# Designing a minibinder against 3-dehydroquinate synthase

The target was 3-dehydroquinate synthase from Muribaculaceae.

Target sequence: MKEKRLITNGKTVSVLYMGDSLGEIARKISGIPCSSVHVIIDRNAAEPTERLFPGFLDRICGKPIFFDATEHNKTLSEAERICRELERAGADRDSLIVAIGGGITTDMAGFVSSVYRRGVRAVFVPTTLLAQVDAAIGGKNGVNLDGRKNMIGTVRQPLATFLCTGYIPLMHSDLLSAGLAEMLKIFMIMSPKDYDAAVKMFSVRHAALSRMDGGLPGKMPSKSLQESWMASFADLIFSAASMKIDIVAEDQFEHGRRELLNLGHTFAHAIECVTRGAVPHGRAVAEGIMLAARAGAIMGITDPAFSYRIENDFNTCGIVGEGGACDKTIKPSGLLPVMLEDKKKHGDRIHLVIPKTLGDVVSVPVTESGLKKILSEI

Starting binder: MTRLEIASQLMKYLLNNKYEEGRKFLEEQIKDDPEAQAEYERLKSMDPNDFFTQHTIVLYENAD

All structures and outcomes here were computed, and none was tested by experiment.

## Step 1: L14A+I57S+Y60F

The starting binder served as the first reference. Its L14 grazed target K200 and V204, and its I57 rested against target A207, A208, R211 and L225. Its Y60 lay along target S224, L225 and S228, hydrogen-bonding to S228 and, through backbone, to S222.

Versus the reference, L14A+I57S+Y60F was predicted to bind far worse. No reliable pose emerged. Lost hydrophobic surface was a plausible cause, but no single swap could be blamed.

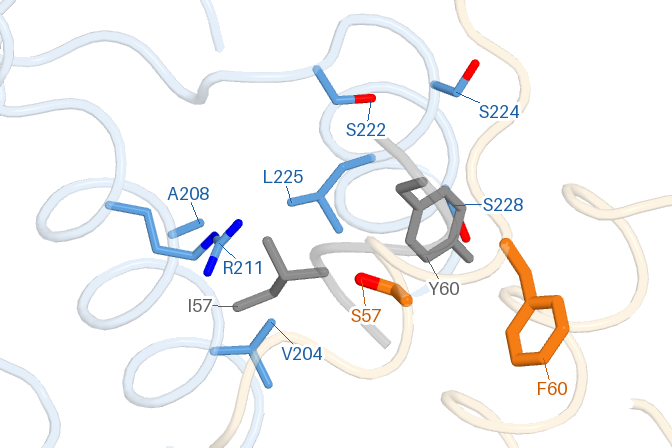
Y60F and I57S overlaid on the reference pose near target A208, R211, L225 and S228, with old side chains gray, new ones orange and target residues blue. Here and below, any dashes link polar atoms that lie close in one sampled model; the description keeps to bonds found in a majority of the models.

## Step 2: L4Q

Binder L4, in helix 1, only brushed target S224. The L4Q variant was predicted to lose affinity. It could not be placed confidently, and so faint a contact did little to explain the loss.

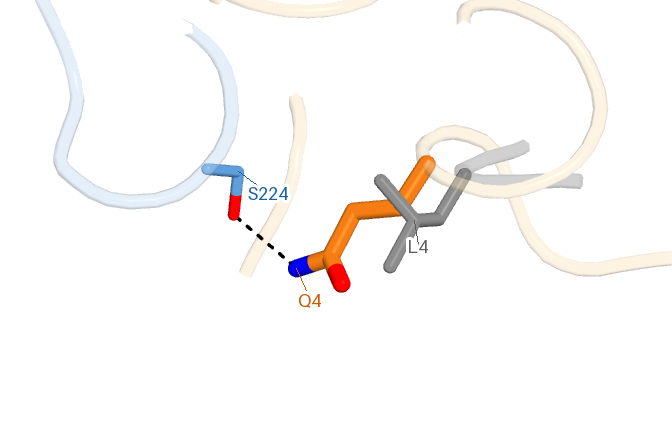
L4Q beside target S224.

## Step 3: E61L

Binder E61, in helix 4, formed a salt bridge with target R211. Given E61L, the model expected diminished binding. The pose was uncertain, but leucine had no charge to pair with arginine, which probably mattered.

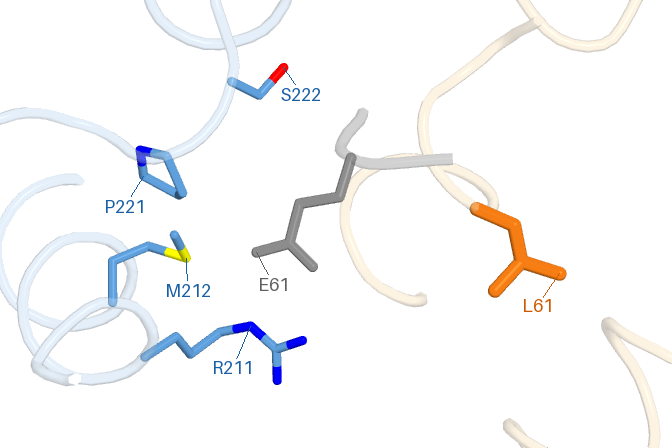
E61L overlaid on the reference pose near target R211, M212 and S222.

## Step 4: E61D

This swap shortened the same partner of target R211 while keeping its charge. E61D was expected to weaken the complex. No dependable pose resulted, but the loss suggested that glutamate's reach mattered too.

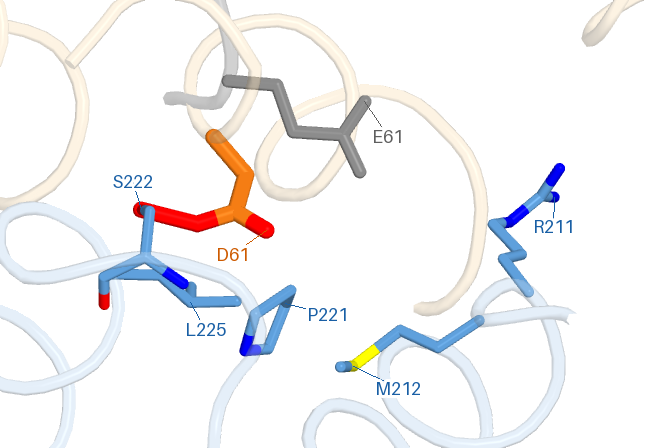
E61D near target R211, M212, S222 and L225.

## Step 5: L4Q+L14F+Y60F

Binder L4 and L14 lightly touched the target, while Y60 both packed and hydrogen-bonded there. On this prediction, L4Q+L14F+Y60F made binding stronger, and it became the reference.

F14 lay against target K200 and made a backbone hydrogen bond with it. F60 kept tyrosine's contacts except the bond to target S228, and Q4 still only grazed target S224. Binder L15 gained target A197, while I57 lost target L225. Since L4Q alone had hurt, one or both phenylalanines plausibly helped, though neither was tested separately.

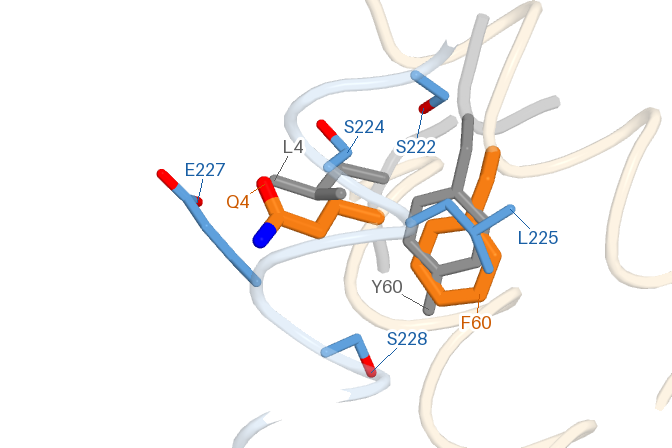
Y60F and L4Q near target S222, S224, L225 and S228.

## Step 6: V58H

Binder V58, in helix 4, scarcely reached target R211. Versus the reference, V58H was predicted to bind better, and it was kept. Histidine touched R211 just as lightly, although binder L15 now met target K200. The local contacts did not explain the gain.

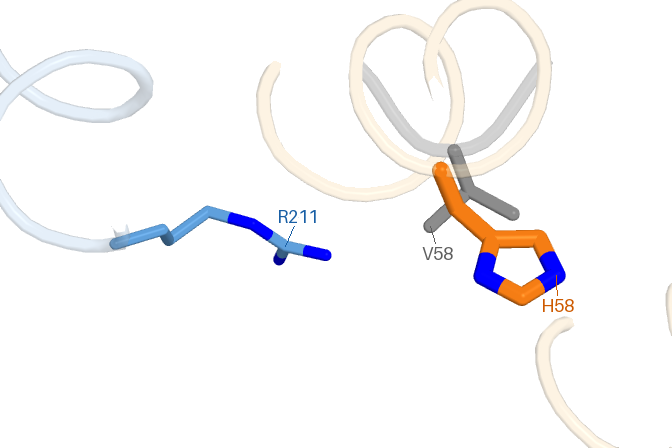
V58H beside target R211.

## Step 7: T56I+I57A

In binder helix 4, T56 had no lasting contact, while I57 touched target V204, A207, A208 and R211. The T56I+I57A variant was predicted to gain affinity and became the reference.

I56 now covered target V204, and A57 fitted against target A207 and A208. Binder M11 moved from target S228 to V204, T53 reached target S203, and E39 formed a salt bridge with target R211. Moving the bulk by one position may have seated the helix better.

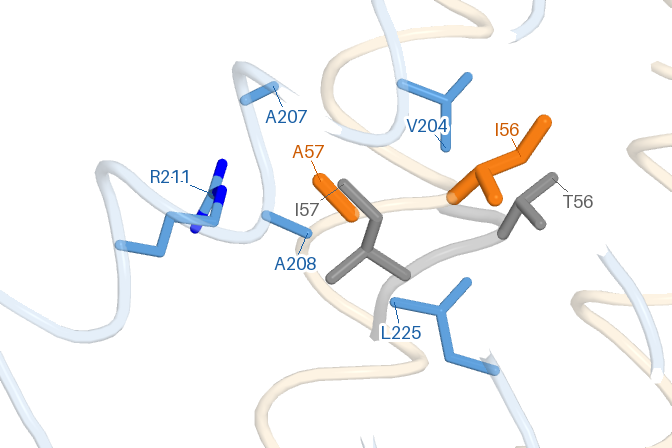
I57A and T56I near target V204, A207, A208 and R211.

## Step 8: L15F

Binder L15, in helix 1, sat against target A197, K200 and M201. Given L15F, the model expected diminished binding. The ring traded target A197 for V204, W229 and S232, while binder M11 and T53 both lost V204. The larger residue may have crowded out its neighbors.

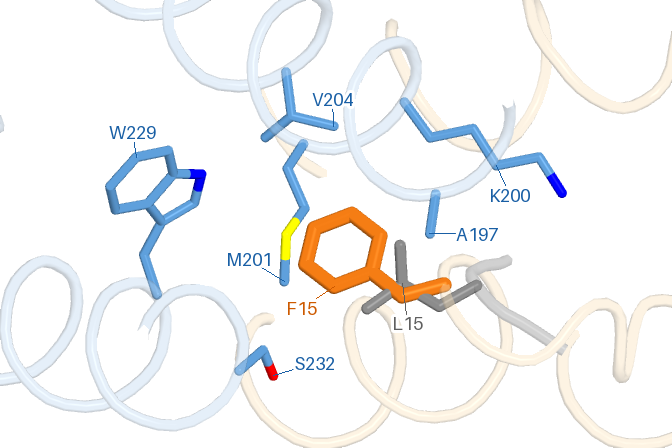
L15F among target A197, K200, M201, V204, W229 and S232.

## Step 9: S8Y+L15M+Y19R

Binder S8 and Y19 hydrogen-bonded to target S228 and K200, respectively, and L15 lay against the patch around target M201. S8Y+L15M+Y19R was expected to weaken the complex greatly. It yielded no trustworthy pose. Disturbing hydrogen bonds and packing together could have explained this, but the effects were inseparable.

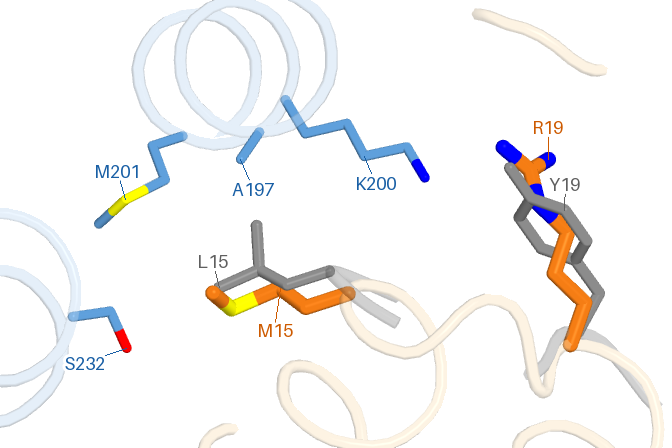
L15M and Y19R overlaid on the reference pose near target A197, K200 and M201.

## Step 10: R3Y+N16D

Neither R3 nor N16, in binder helix 1, touched the target consistently. On this prediction, R3Y+N16D made binding stronger, and both swaps were kept. Neither new residue made steady contact, but binder Q4 gained hydrogen bonds to target E227 and S228, suggesting an indirect effect on the helix's position.

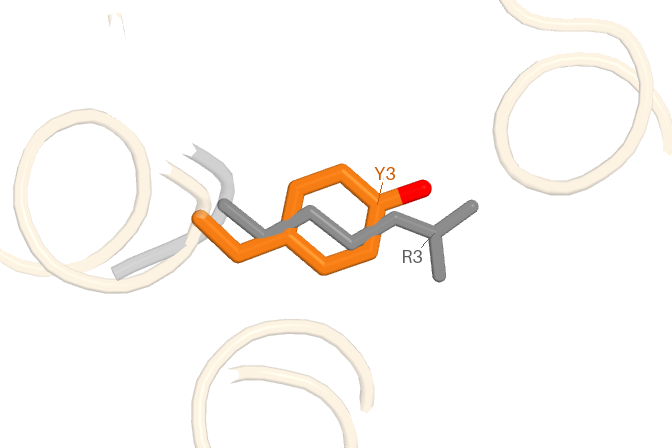
R3Y, with no target residue close enough to draw.

## Step 11: Q4N+A63L

Binder Q4 rested on target S224 and bonded to E227 and S228, while binder loop residue A63 grazed S224. Versus the reference, Q4N+A63L was predicted to bind worse.

N4 kept the packing but neither bond, L63 merely brushed target P221 and S222, and binder F60 lost its backbone bond with S222. Asparagine was perhaps too short, though L63 could have contributed.

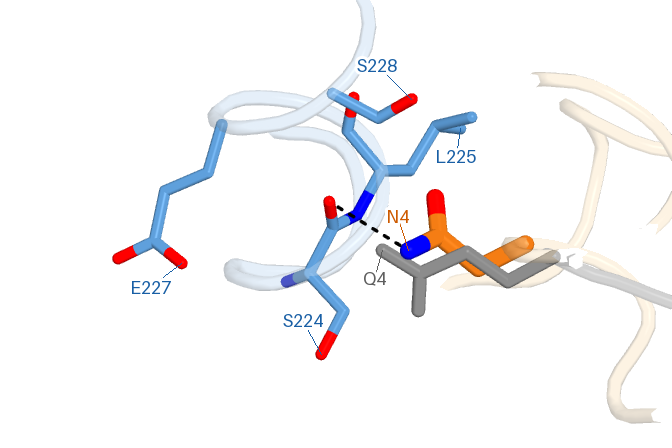
Q4N near target S224, E227 and S228.

## Step 12: M11K+F14M

Binder M11 and F14 both lay against target V204, and F14 also engaged target K200. The M11K+F14M variant was predicted to lose much of its affinity. Its placement was unresolved. Putting a charge beside valine, removing the aromatic ring, or both may have spoiled this hydrophobic patch.

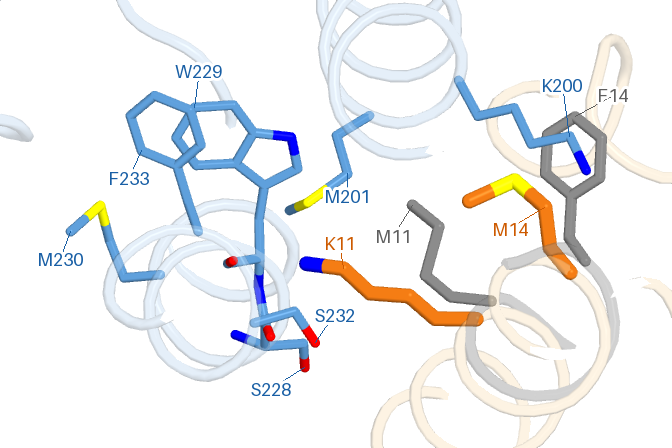
M11K and F14M overlaid on the reference pose near target K200, M201 and W229.

## Step 13: Q54I+F60R

In binder helix 4, Q54 hydrogen-bonded to target R211, and F60 nestled among target V204, S224, L225 and S228. Given Q54I+F60R, the model expected sharply diminished binding. No convincing pose emerged. Isoleucine's side chain could not hydrogen-bond, and arginine brought charge to a partly nonpolar site, so either could have been responsible.

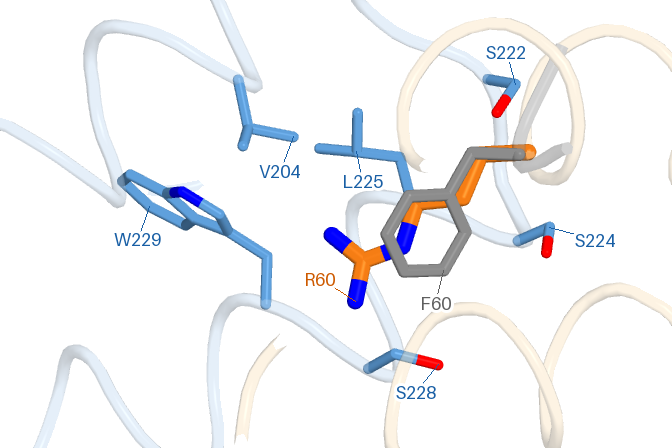
F60R overlaid on the reference pose near target V204, S224, L225 and S228.

## Step 14: Q4Y+F14W

Binder Q4 bonded to target E227 and S228, and F14 covered target K200 and V204. Q4Y+F14W was expected to weaken the complex greatly.

Y4 lay against target S224 and S228 without those bonds, while W14 kept phenylalanine's contacts. Binder M11 shifted from target V204 to S228, and A57 lost target A207. The missing bonds and added bulk may have unsettled the fit.

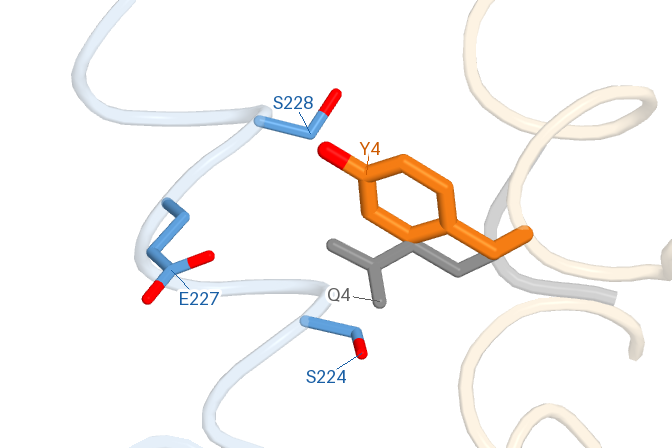
Q4Y near target S224, E227 and S228.

## Step 15: R42E

Binder R42, in helix 3, sat near the like charge of target R211. On this prediction, R42E made binding weaker. E42 found no steady partner, binder E39 lost its salt bridge with R211, and binder Q4 lost its bond to target S228. Removing an apparent repulsion seemed to cost more elsewhere.

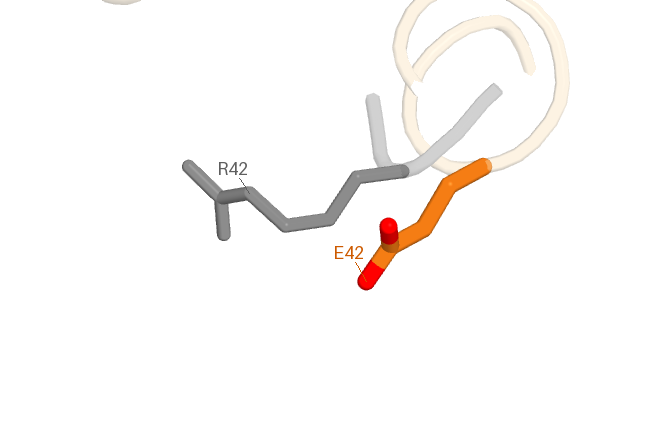
R42E, with the old binder overlaid on the new pose and no target residue close enough to draw.

## Step 16: D64K

By now, the binder's terminal D64 had no persistent target contact. Versus the reference, D64K was predicted to bind about equally well, and it was not kept. K64 also lacked a partner, which probably explained the tolerance, although binder Q4 lost its bond to target S228.

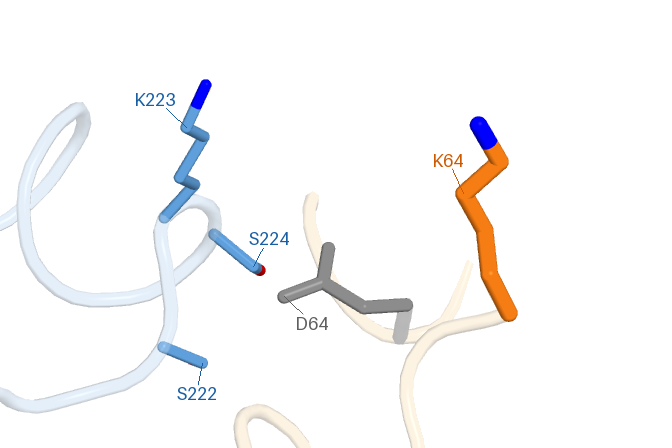
D64K near target S222, K223 and S224.

## The final design and what the target favored

The best design came from step 10 and was predicted to bind far better than the start, with a confidently modelled interface. It carried R3Y+L4Q+L14F+N16D+T56I+I57A+V58H+Y60F.

Final binder: MTYQEIASQLMKYFLDNKYEEGRKFLEEQIKDDPEAQAEYERLKSMDPNDFFTQHIAHLFENAD

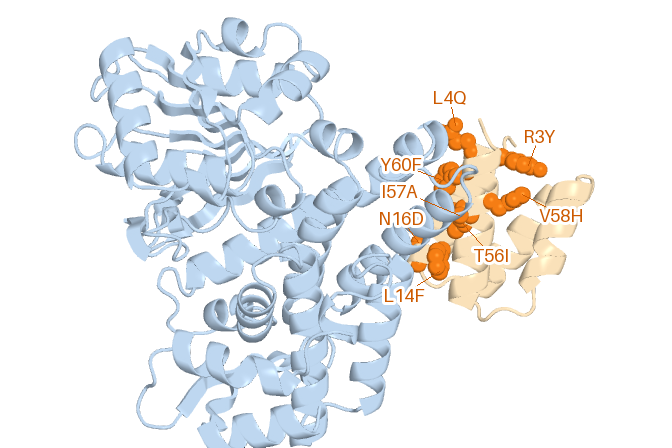
The final complex, with the target pale blue, the binder pale orange and changed side chains as orange spheres.

The predictions favored a hydrophobic center: binder M11, F14, I56 and F60 around target V204, L15 against target M201, and a small A57, paired with I56, facing target A207 and A208. Polar residues bordered it. Binder Q4 and S8 bonded to target S228, N17 and Y19 to target K200, and E39 and Q54 engaged target R211. Position 61 favored glutamate, which ended up bonded to target S222.

The predictions disfavored a ring at binder position 15, leucine or aspartate at 61, and glutamate at 42. Combined swaps also warned, less conclusively, against positive charge at 11 or 60 and against replacing Q4 once its hydrogen bonds had formed.